Client: The target is a flavodoxin-like domain-containing protein from a Clostridiaceae bacterium. The site is a helix near its C-terminus and a neighbouring strand, and the binder is a nanobody.

Target: MNVKIVYFSKTGHSKKIAEAVGEALSVDVLNIEDKPSLFAVDLLIIVGGIYNGLSAPEVLQFGEKLKPSMTQRAAIITSSAFRKDSQDRLSLTLKSNYIEVMGECIVRGSFAIISMGSPNRKDFDVAIQFTSDIIADIERASPNASGSEA

Starting nanobody: QVQLVESGGGLVQPGGSLRLSCAASGFTLNIGIMGWFRQDPGKEREFVAALRWRDGSTAYADSVKGRFTISRDNAKNTLYLQMNNPKPEDTAVYYCARIFAPLSDPSEEYVQYWGQGTQVTVSS

The two are predicted to dock like this:
């Protein structure tokens, strides 16, 4: 299965989350600012933050350009200081482009508001488990080559 | 259009039983966990029980262990909470939730979708 992670990060939190997931699952991690080329991806994980209650414009613009030939499916990992923030506009944009959105995971403990320090290990574990669950669900539902076990 | 629709709330006598239902639509149940939270007026929402849909494994708050049972019906995409031997302190609004967290830590901060809630009142 061809899985890619893309991120956009102003403060470094989304980058650290993307890198942790990529390392744990051996998946390529690409910066949206590098304008990565995507073709025939089975699952695209989009990692981004919420700034002033909104998705970063860079993430929205990237999502607007996505097509099914680039990726069949997407999932969103959102880094936010506030539980109630979500990337609803990104999700709607992906759906309007005929990309299947598998879900959105919101993590917040990686902001160092209290400690000014390290990301929350629990947020990394949650993001890793979310992505692993999606991969497992796709593999279970994927039509395998019919007749291959005869 | 994700929907979580709770039903089955109402008035129950102490020591009786009640079953809550949560019909889910608009998302795959095999990713993450599903669960129940409850809230008294003026208090924080607290975890009650959770279930990982893919394998049926469960977790419970200590306050309800042995009295409440969480379960699912795959064919109906429905989550249940069986409330046996309810006590007055179980009186609350009960919320169905979709949670992206491990069963070992089904914290409210990782809830993606909430239901509207259903009132359970345990009368004296």
């Amino acid at each position: 299965m061809n899985v890619k992670i893309v991120y956009f990060s102003k403060t470094g939190h989304s980058k650290k989350i993307a890198e942790a997931v990529g390392e744990a699952l051996s998946v390529d991690v690409l910066n949206i600012e590098d304008k990565p080329s995507l073709f025939a991806v089975d699952l695209l994980i989009i990692v981004g933050g919420i700034y002033n209650g909104l998705s970063a414009p860079e993430v929205l613009q990237f999502g607007e350009k996505l097509k099914p030939s680039m990726t069949q499916r997407a999932a969103i990992i959102t880094s936010s200081a506030f539980r109630k923030d979500s990337q609803d506009r990104l999700s709607l944009t992906l759906k309007s482009n005929y990309i299947e959105v598998m879900g959105e995971c919101i993590v917040r403990g990686s902001f160092a508001i209290i400690s000014m320090g390290s990301p929350n290990r629990k947020d990394f574990d949650v993001a890793i488990q979310f992505t692993s669950d999606i991969i497992a669900d796709i593999e279970r539902a994927s039509p395998n080559a019919s007749g291959s076990e005869a | 259009q994700v929907q979580l629709v709770e039903s089955g709330g109402g008035l129950v006598q102490p020591g009786g039983s009640l079953r809550l239902s949560c019909a889910a639509s608009g998302f795959t149940l095999n990713i993450g966990i599903m669960g129940w939270f409850r809230q008294d007026p003026g208090k924080e929402r607290e975890f009650v029980a959770a279930l990982r849909w893919r394998d049926g494994s469960t977790a419970y708050a200590d306050s309800v262990k042995g009295r409440f049972t969480i379960s699912r019906d795959n064919a109906k995409n429905t989550l249940y909470l069986q409330m046996n031997n309810p006590k007055p302190e179980d009186t609350a609004v009960y919320y169905c939730a979709r949670i992206f967290a491990p069963l070992s830590d089904p914290s409210e901060e990782y809830v993606q979708y909430w239901g509207q809630g259903t009132q359970v009142t345990v009368s004296s």

Consultant: The structures here are computed, and so is every change in binding; none is measured. Numbering runs sequentially along each chain, with no antibody scheme. Each round is compared with the reference, the best design so far.

Client: What does Glu109Leu/Tyr110Leu do in CDR3?

Consultant: It is predicted to impair binding. Glu109 makes a backbone hydrogen bond to target Arg83, while Tyr110 lies against target Val107, Lys122 and Val126 and hydrogen-bonds to Asp123. With two leucines, the nanobody has no reliable placement. Losing the ring and its hydroxyl may matter, but the two mutations cannot be judged separately.

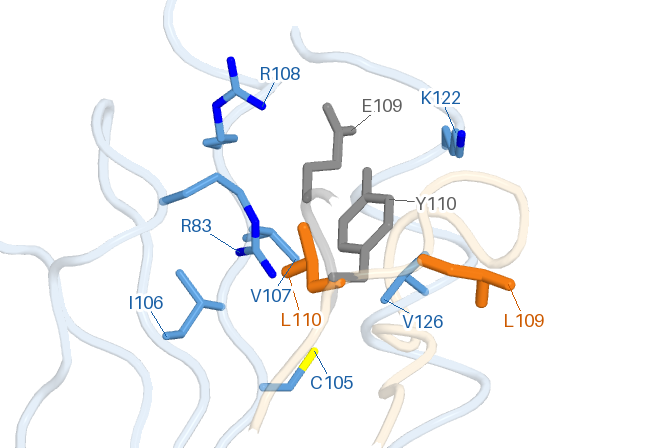
Glu109Leu/Tyr110Leu laid onto the reference pose, with old side chains gray, new ones orange and target residues, including Arg83, Lys122 and Val126, blue. Each close-up shows one of several predicted models, with close polar atoms joined by dashes; the discussion ignores those that don't recur across predictions.

Client: And Ala101Asp, in the same loop?

Consultant: Binding is predicted to suffer. Ala101 only grazes target Val126, and the aspartate variant finds no dependable pose. A carboxylate may be costly beside that hydrophobic part of the helix.

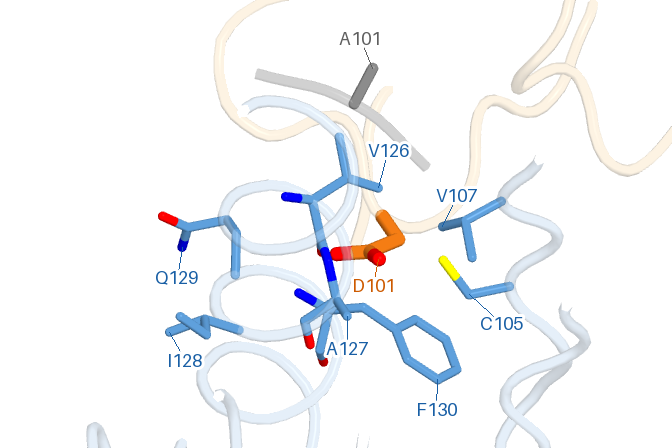
Ala101Asp overlaid on the reference pose near target Val126, Gln129 and Phe130.

Client: What about Gln112Tyr, further along CDR3?

Consultant: This is predicted to impair binding too. Gln112 hydrogen-bonds to the backbone of target Glu104 in the strand, whereas tyrosine leaves the docking uncertain. A bulky ring probably cannot meet that backbone as a flexible amide does.

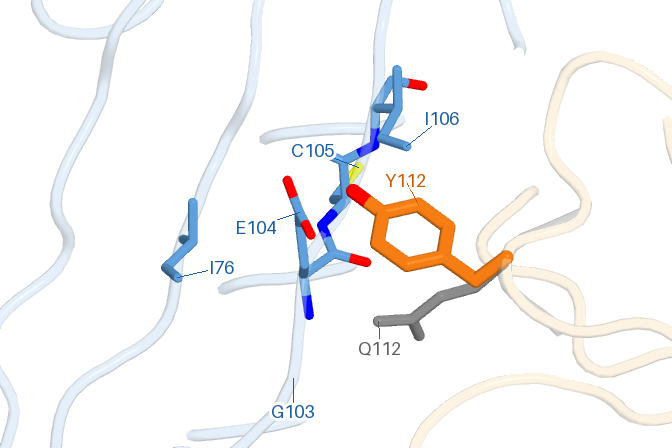
Gln112Tyr overlaid on the reference pose beside target Glu104, Cys105 and Ile106.

Client: How does Tyr110Phe fare?

Consultant: The prediction is impaired binding. Phenylalanine keeps the ring but lacks the hydroxyl that bonds to target Asp123, and no convincing pose emerges. That suggests the polar tip matters here, beyond the ring's packing.

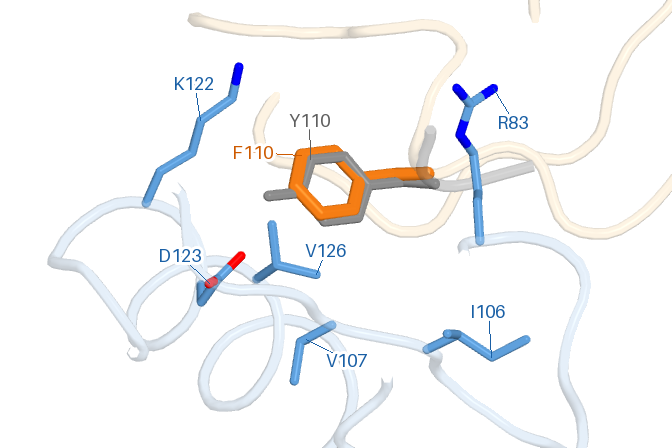
Tyr110Phe with target Val107, Lys122, Asp123 and Val126.

Client: What happens with Met34Leu in CDR1?

Consultant: It is predicted to improve binding greatly, and becomes the reference. Neither side chain has a steady contact with the target, but the pose shifts. Binder Phe100 gains packing against target Val126, binder Glu109 settles against target Lys122, and Tyr110 switches its hydrogen bond from target Asp123 to Asp125. Binder Asp105 loses its packing and salt bridge with Lys122. Position 34 usually points into a nanobody's core, so branched leucine may act indirectly, by changing how the loops sit.

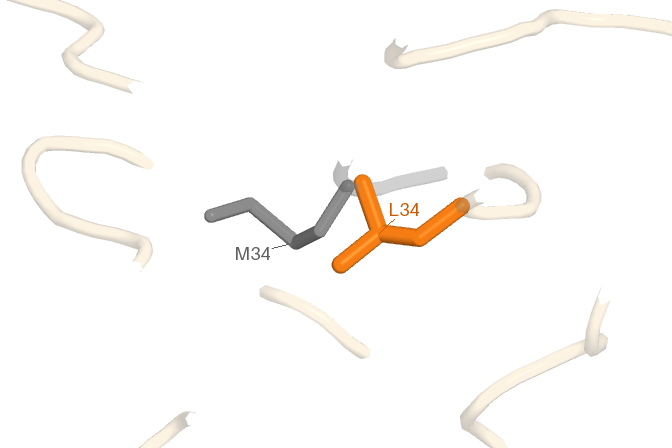
Met34Leu, with no target residue close enough to be drawn.

Client: With Leu34 carried forward, what does Asn30Gln/Glu109Asp do?

Consultant: The pair is predicted to impair binding severely. Asn30, in CDR1, hydrogen-bonds to target Asp137, and Glu109 rests against target Lys122; the variant cannot be placed with confidence. Both mutations keep the functional group but alter its reach by one carbon, so length may matter at either position.

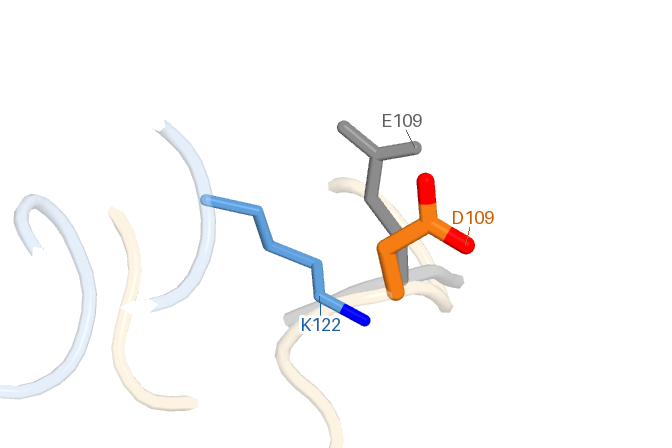
Glu109Asp overlaid on the reference pose beside target Lys122.

Client: And Gly32Lys in CDR1?

Consultant: A large loss of binding is predicted. Gly32 hydrogen-bonds through its backbone to target Asp133, and with lysine the pose is unresolved. Although lysine could in principle pair with that acid, such a close backbone approach may leave no room for a side chain.

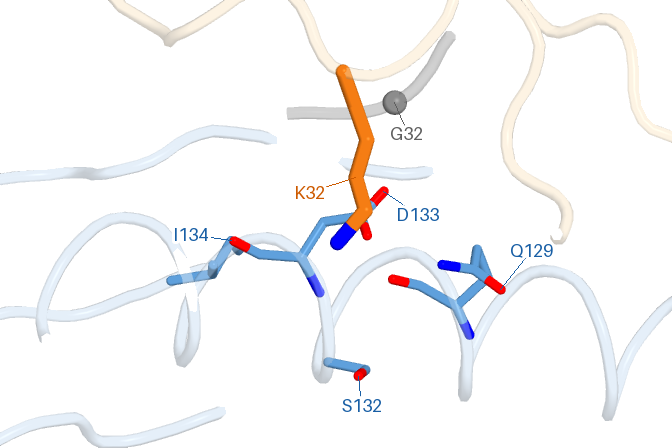
Gly32Lys overlaid on the reference pose near target Gln129, Ser132 and Asp133.

Client: What comes of Ala101Pro/Tyr113Phe in CDR3?

Consultant: It is predicted to impair binding markedly. Position 101 brushes target Gln129 both before and after, while position 113 loses a faint contact with target Glu104. These small differences do not explain the result. Proline might constrain the loop unfavorably, but its effect is not isolated.

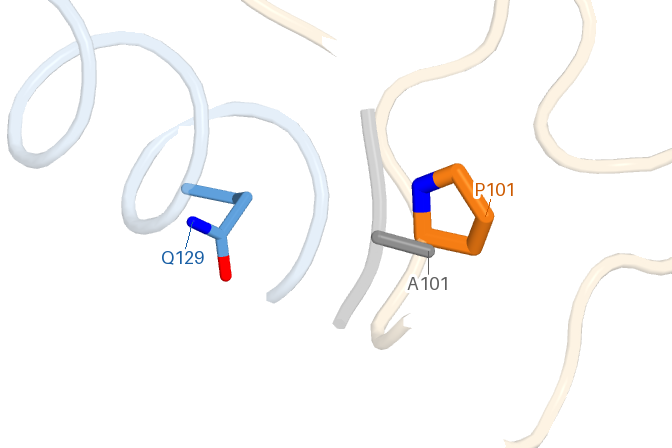
Ala101Pro beside target Gln129.

Client: What about Pro102Leu, next along the loop?

Consultant: Predicted binding falls steeply. Pro102 only skims target Gln129, yet the leucine variant has no reliable pose. So light a contact offers little explanation.

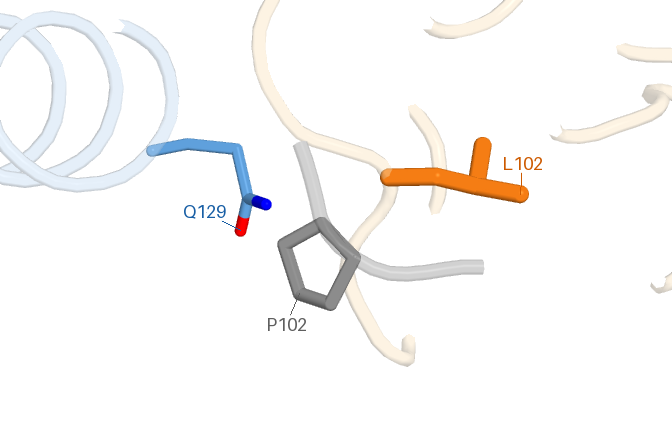
Pro102Leu overlaid on the reference pose beside target Gln129.

Client: And Pro102Lys?

Consultant: That is predicted to improve binding, so Lys102 joins Leu34 in the reference. Lysine skims target Gln129 just as proline does, with no new salt bridge. Proline's rigidity thus seems dispensable. A flexible, charged side chain may suit this peripheral position better than leucine, though the contacts do not show why.

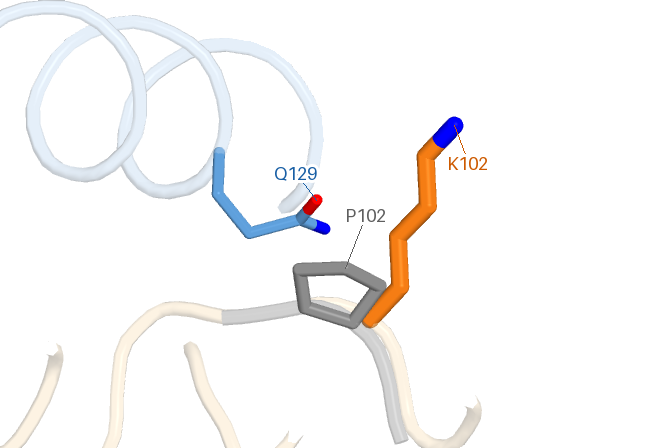
Pro102Lys beside target Gln129.

Client: How does Ala101Leu/Lys102His compare with that reference?

Consultant: It is predicted to impair binding heavily. Both original residues lightly touch target Gln129, and after the change the docking is uncertain. Leucine might crowd the helix, or histidine might be a poor substitute for lysine; this round cannot distinguish the two.

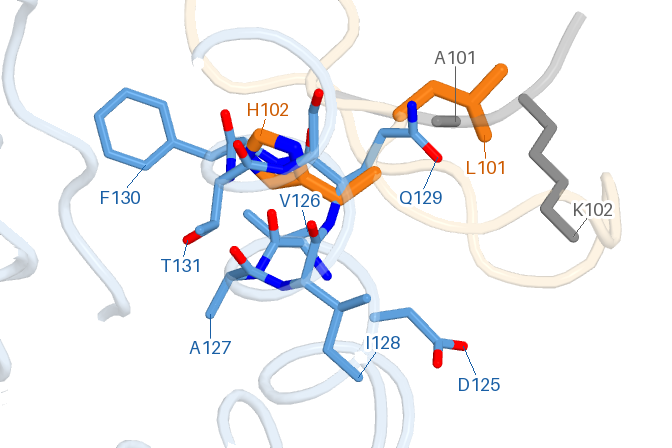
Ala101Leu/Lys102His overlaid on the reference pose along target Asp125 to Ser132.

Client: What does Arg52Asn/Ser107Tyr do, across CDR2 and CDR3?

Consultant: Much weaker binding is predicted. Arg52 forms a salt bridge with target Asp133, and Ser107 grazes target Lys122. The variant lacks a trustworthy pose. Short, neutral asparagine cannot make that salt bridge, and tyrosine adds considerable bulk, so either could be responsible.

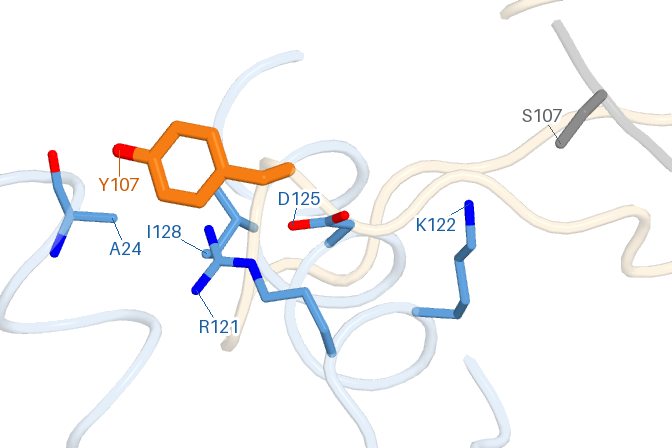
Ser107Tyr overlaid on the reference pose near target Arg121, Lys122 and Asp125.

Client: And Ser107Arg/Tyr113His, both in CDR3?

Consultant: Together they are predicted to improve binding, and both enter the reference. Ser107 and Tyr113 have only glancing contacts, with target Lys122 and Ile106 respectively, and neither replacement touches the target steadily. Added positive charge might complement the helix's aspartates from a distance, but no direct contact accounts for the gain, and neither mutation can be credited alone.

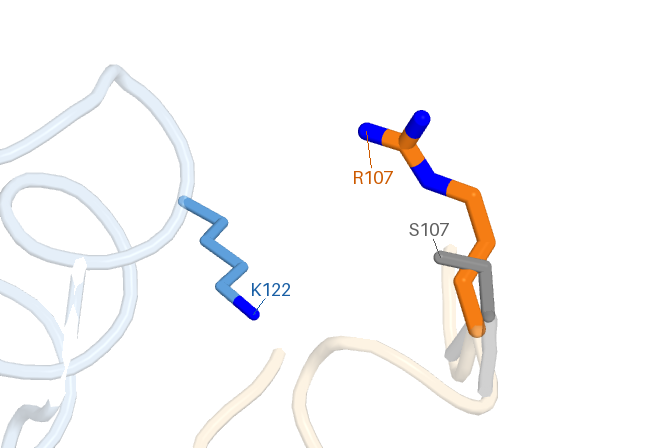
Ser107Arg near target Lys122.

Client: Back in CDR1, what about Gly32Asp?

Consultant: It is predicted to impair binding sharply. The reference has the backbone hydrogen bond from Gly32 to target Asp133, while the variant has no settled pose. The two acids could repel, but lysine also fares badly here, so lack of space or a need for glycine's backbone freedom is the likelier common cause.

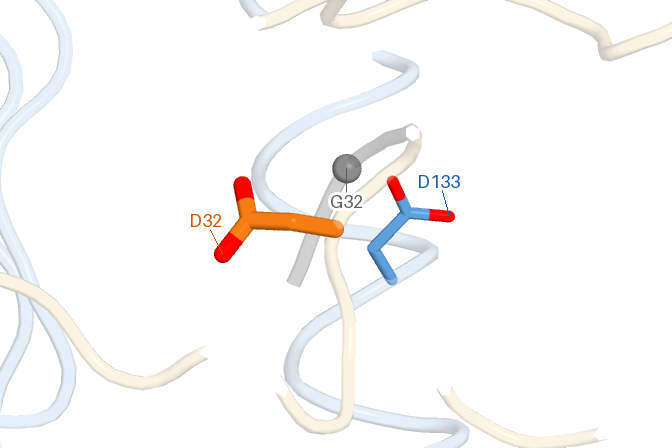
Gly32Asp overlaid on the reference pose beside target Asp133.

Client: What follows from Arg54Gln in CDR2?

Consultant: A major impairment of binding is predicted. Arg54 forms a salt bridge with target Asp133 and lies along Ala136, Asp137 and Arg140. With glutamine the nanobody docks differently, and position 54 merely brushes target Cys105, Ile106 and Val126. Arginine's charge and length probably help anchor it at this end of the helix.

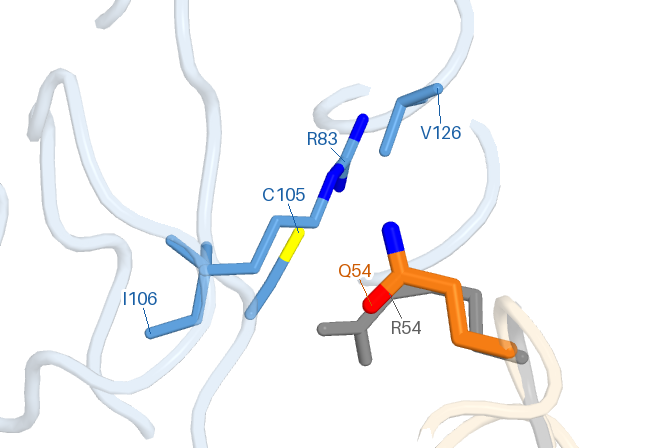
Arg54Gln, with the old binder laid onto the new pose, near target Cys105, Ile106 and Val126.

Client: And Asn30Ile in CDR1?

Consultant: This is predicted to impair binding greatly. Isoleucine cannot make asparagine's hydrogen bond to target Asp137 and hardly touches that residue. Its neighbours suffer too: Ile31 loses its packing against target Met102 and Phe130, and Gly32 loses its bond to target Asp133. Asn30 therefore appears to hold this stretch of CDR1 in place.

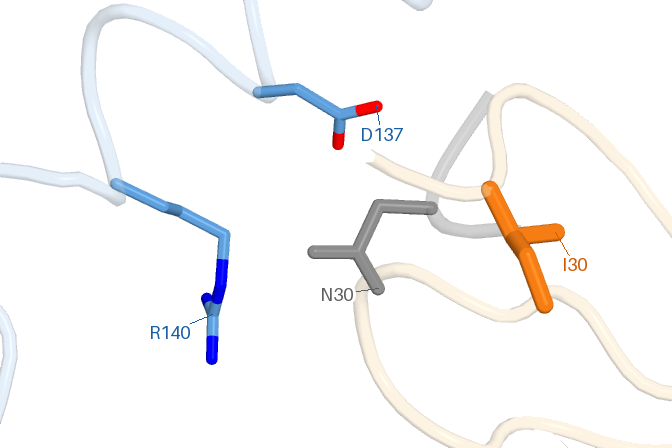
Asn30Ile beside target Asp137 and Arg140.

Client: Which design is best overall?

Consultant: The one carrying Met34Leu/Pro102Lys/Ser107Arg/Tyr113His, which is predicted to bind far better than the start and has a confidently modelled interface.

Final nanobody: QVQLVESGGGLVQPGGSLRLSCAASGFTLNIGILGWFRQDPGKEREFVAALRWRDGSTAYADSVKGRFTISRDNAKNTLYLQMNNPKPEDTAVYYCARIFAKLSDPREEYVQHWGQGTQVTVSS

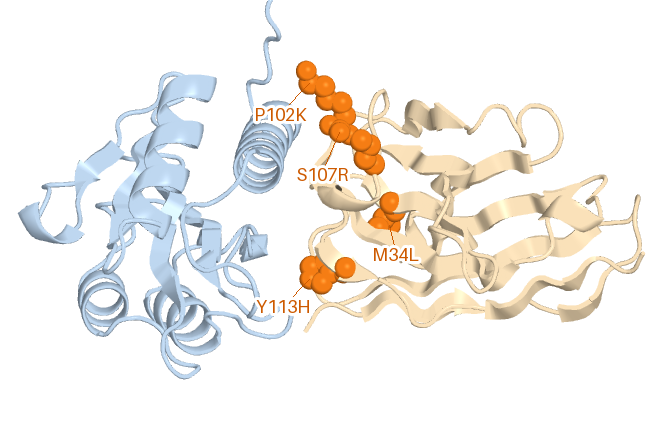
The whole final complex, with the target pale blue, the binder pale orange and side chains that differ from the start as orange spheres.

Client: So what does this target want from a binder?

Consultant: The predictions favor hydrophobic packing between helix and strand, bordered by polar bonds to the helix's aspartates. Binder Ile31 supplies an aliphatic side chain against target Met102, Phe130 and Ile134, and binder Phe100 an aromatic ring against target Cys105, Val126 and Phe130, though no round varies either.

Around them, the favored residues are asparagine at 30 for target Asp137, glycine at 32 and arginine at 54 for target Asp133, and tyrosine at 110, which lies against target Lys122 and Val126 and bonds to Asp125. Binder Glu109 also rests on Lys122. Glutamine at 112 reaches the target strand's backbone, at Ile106 in the final model.

The predicted gains come from positions with little or no direct contact: leucine at 34, lysine at 102, and arginine at 107 together with histidine at 113. The predictions argue against a charged side chain at 32, leucine at 102, aspartate at 101, and removing the original bonding groups at 30, 54, 110 or 112. They favor keeping those anchors and tuning the residues that support and flank them.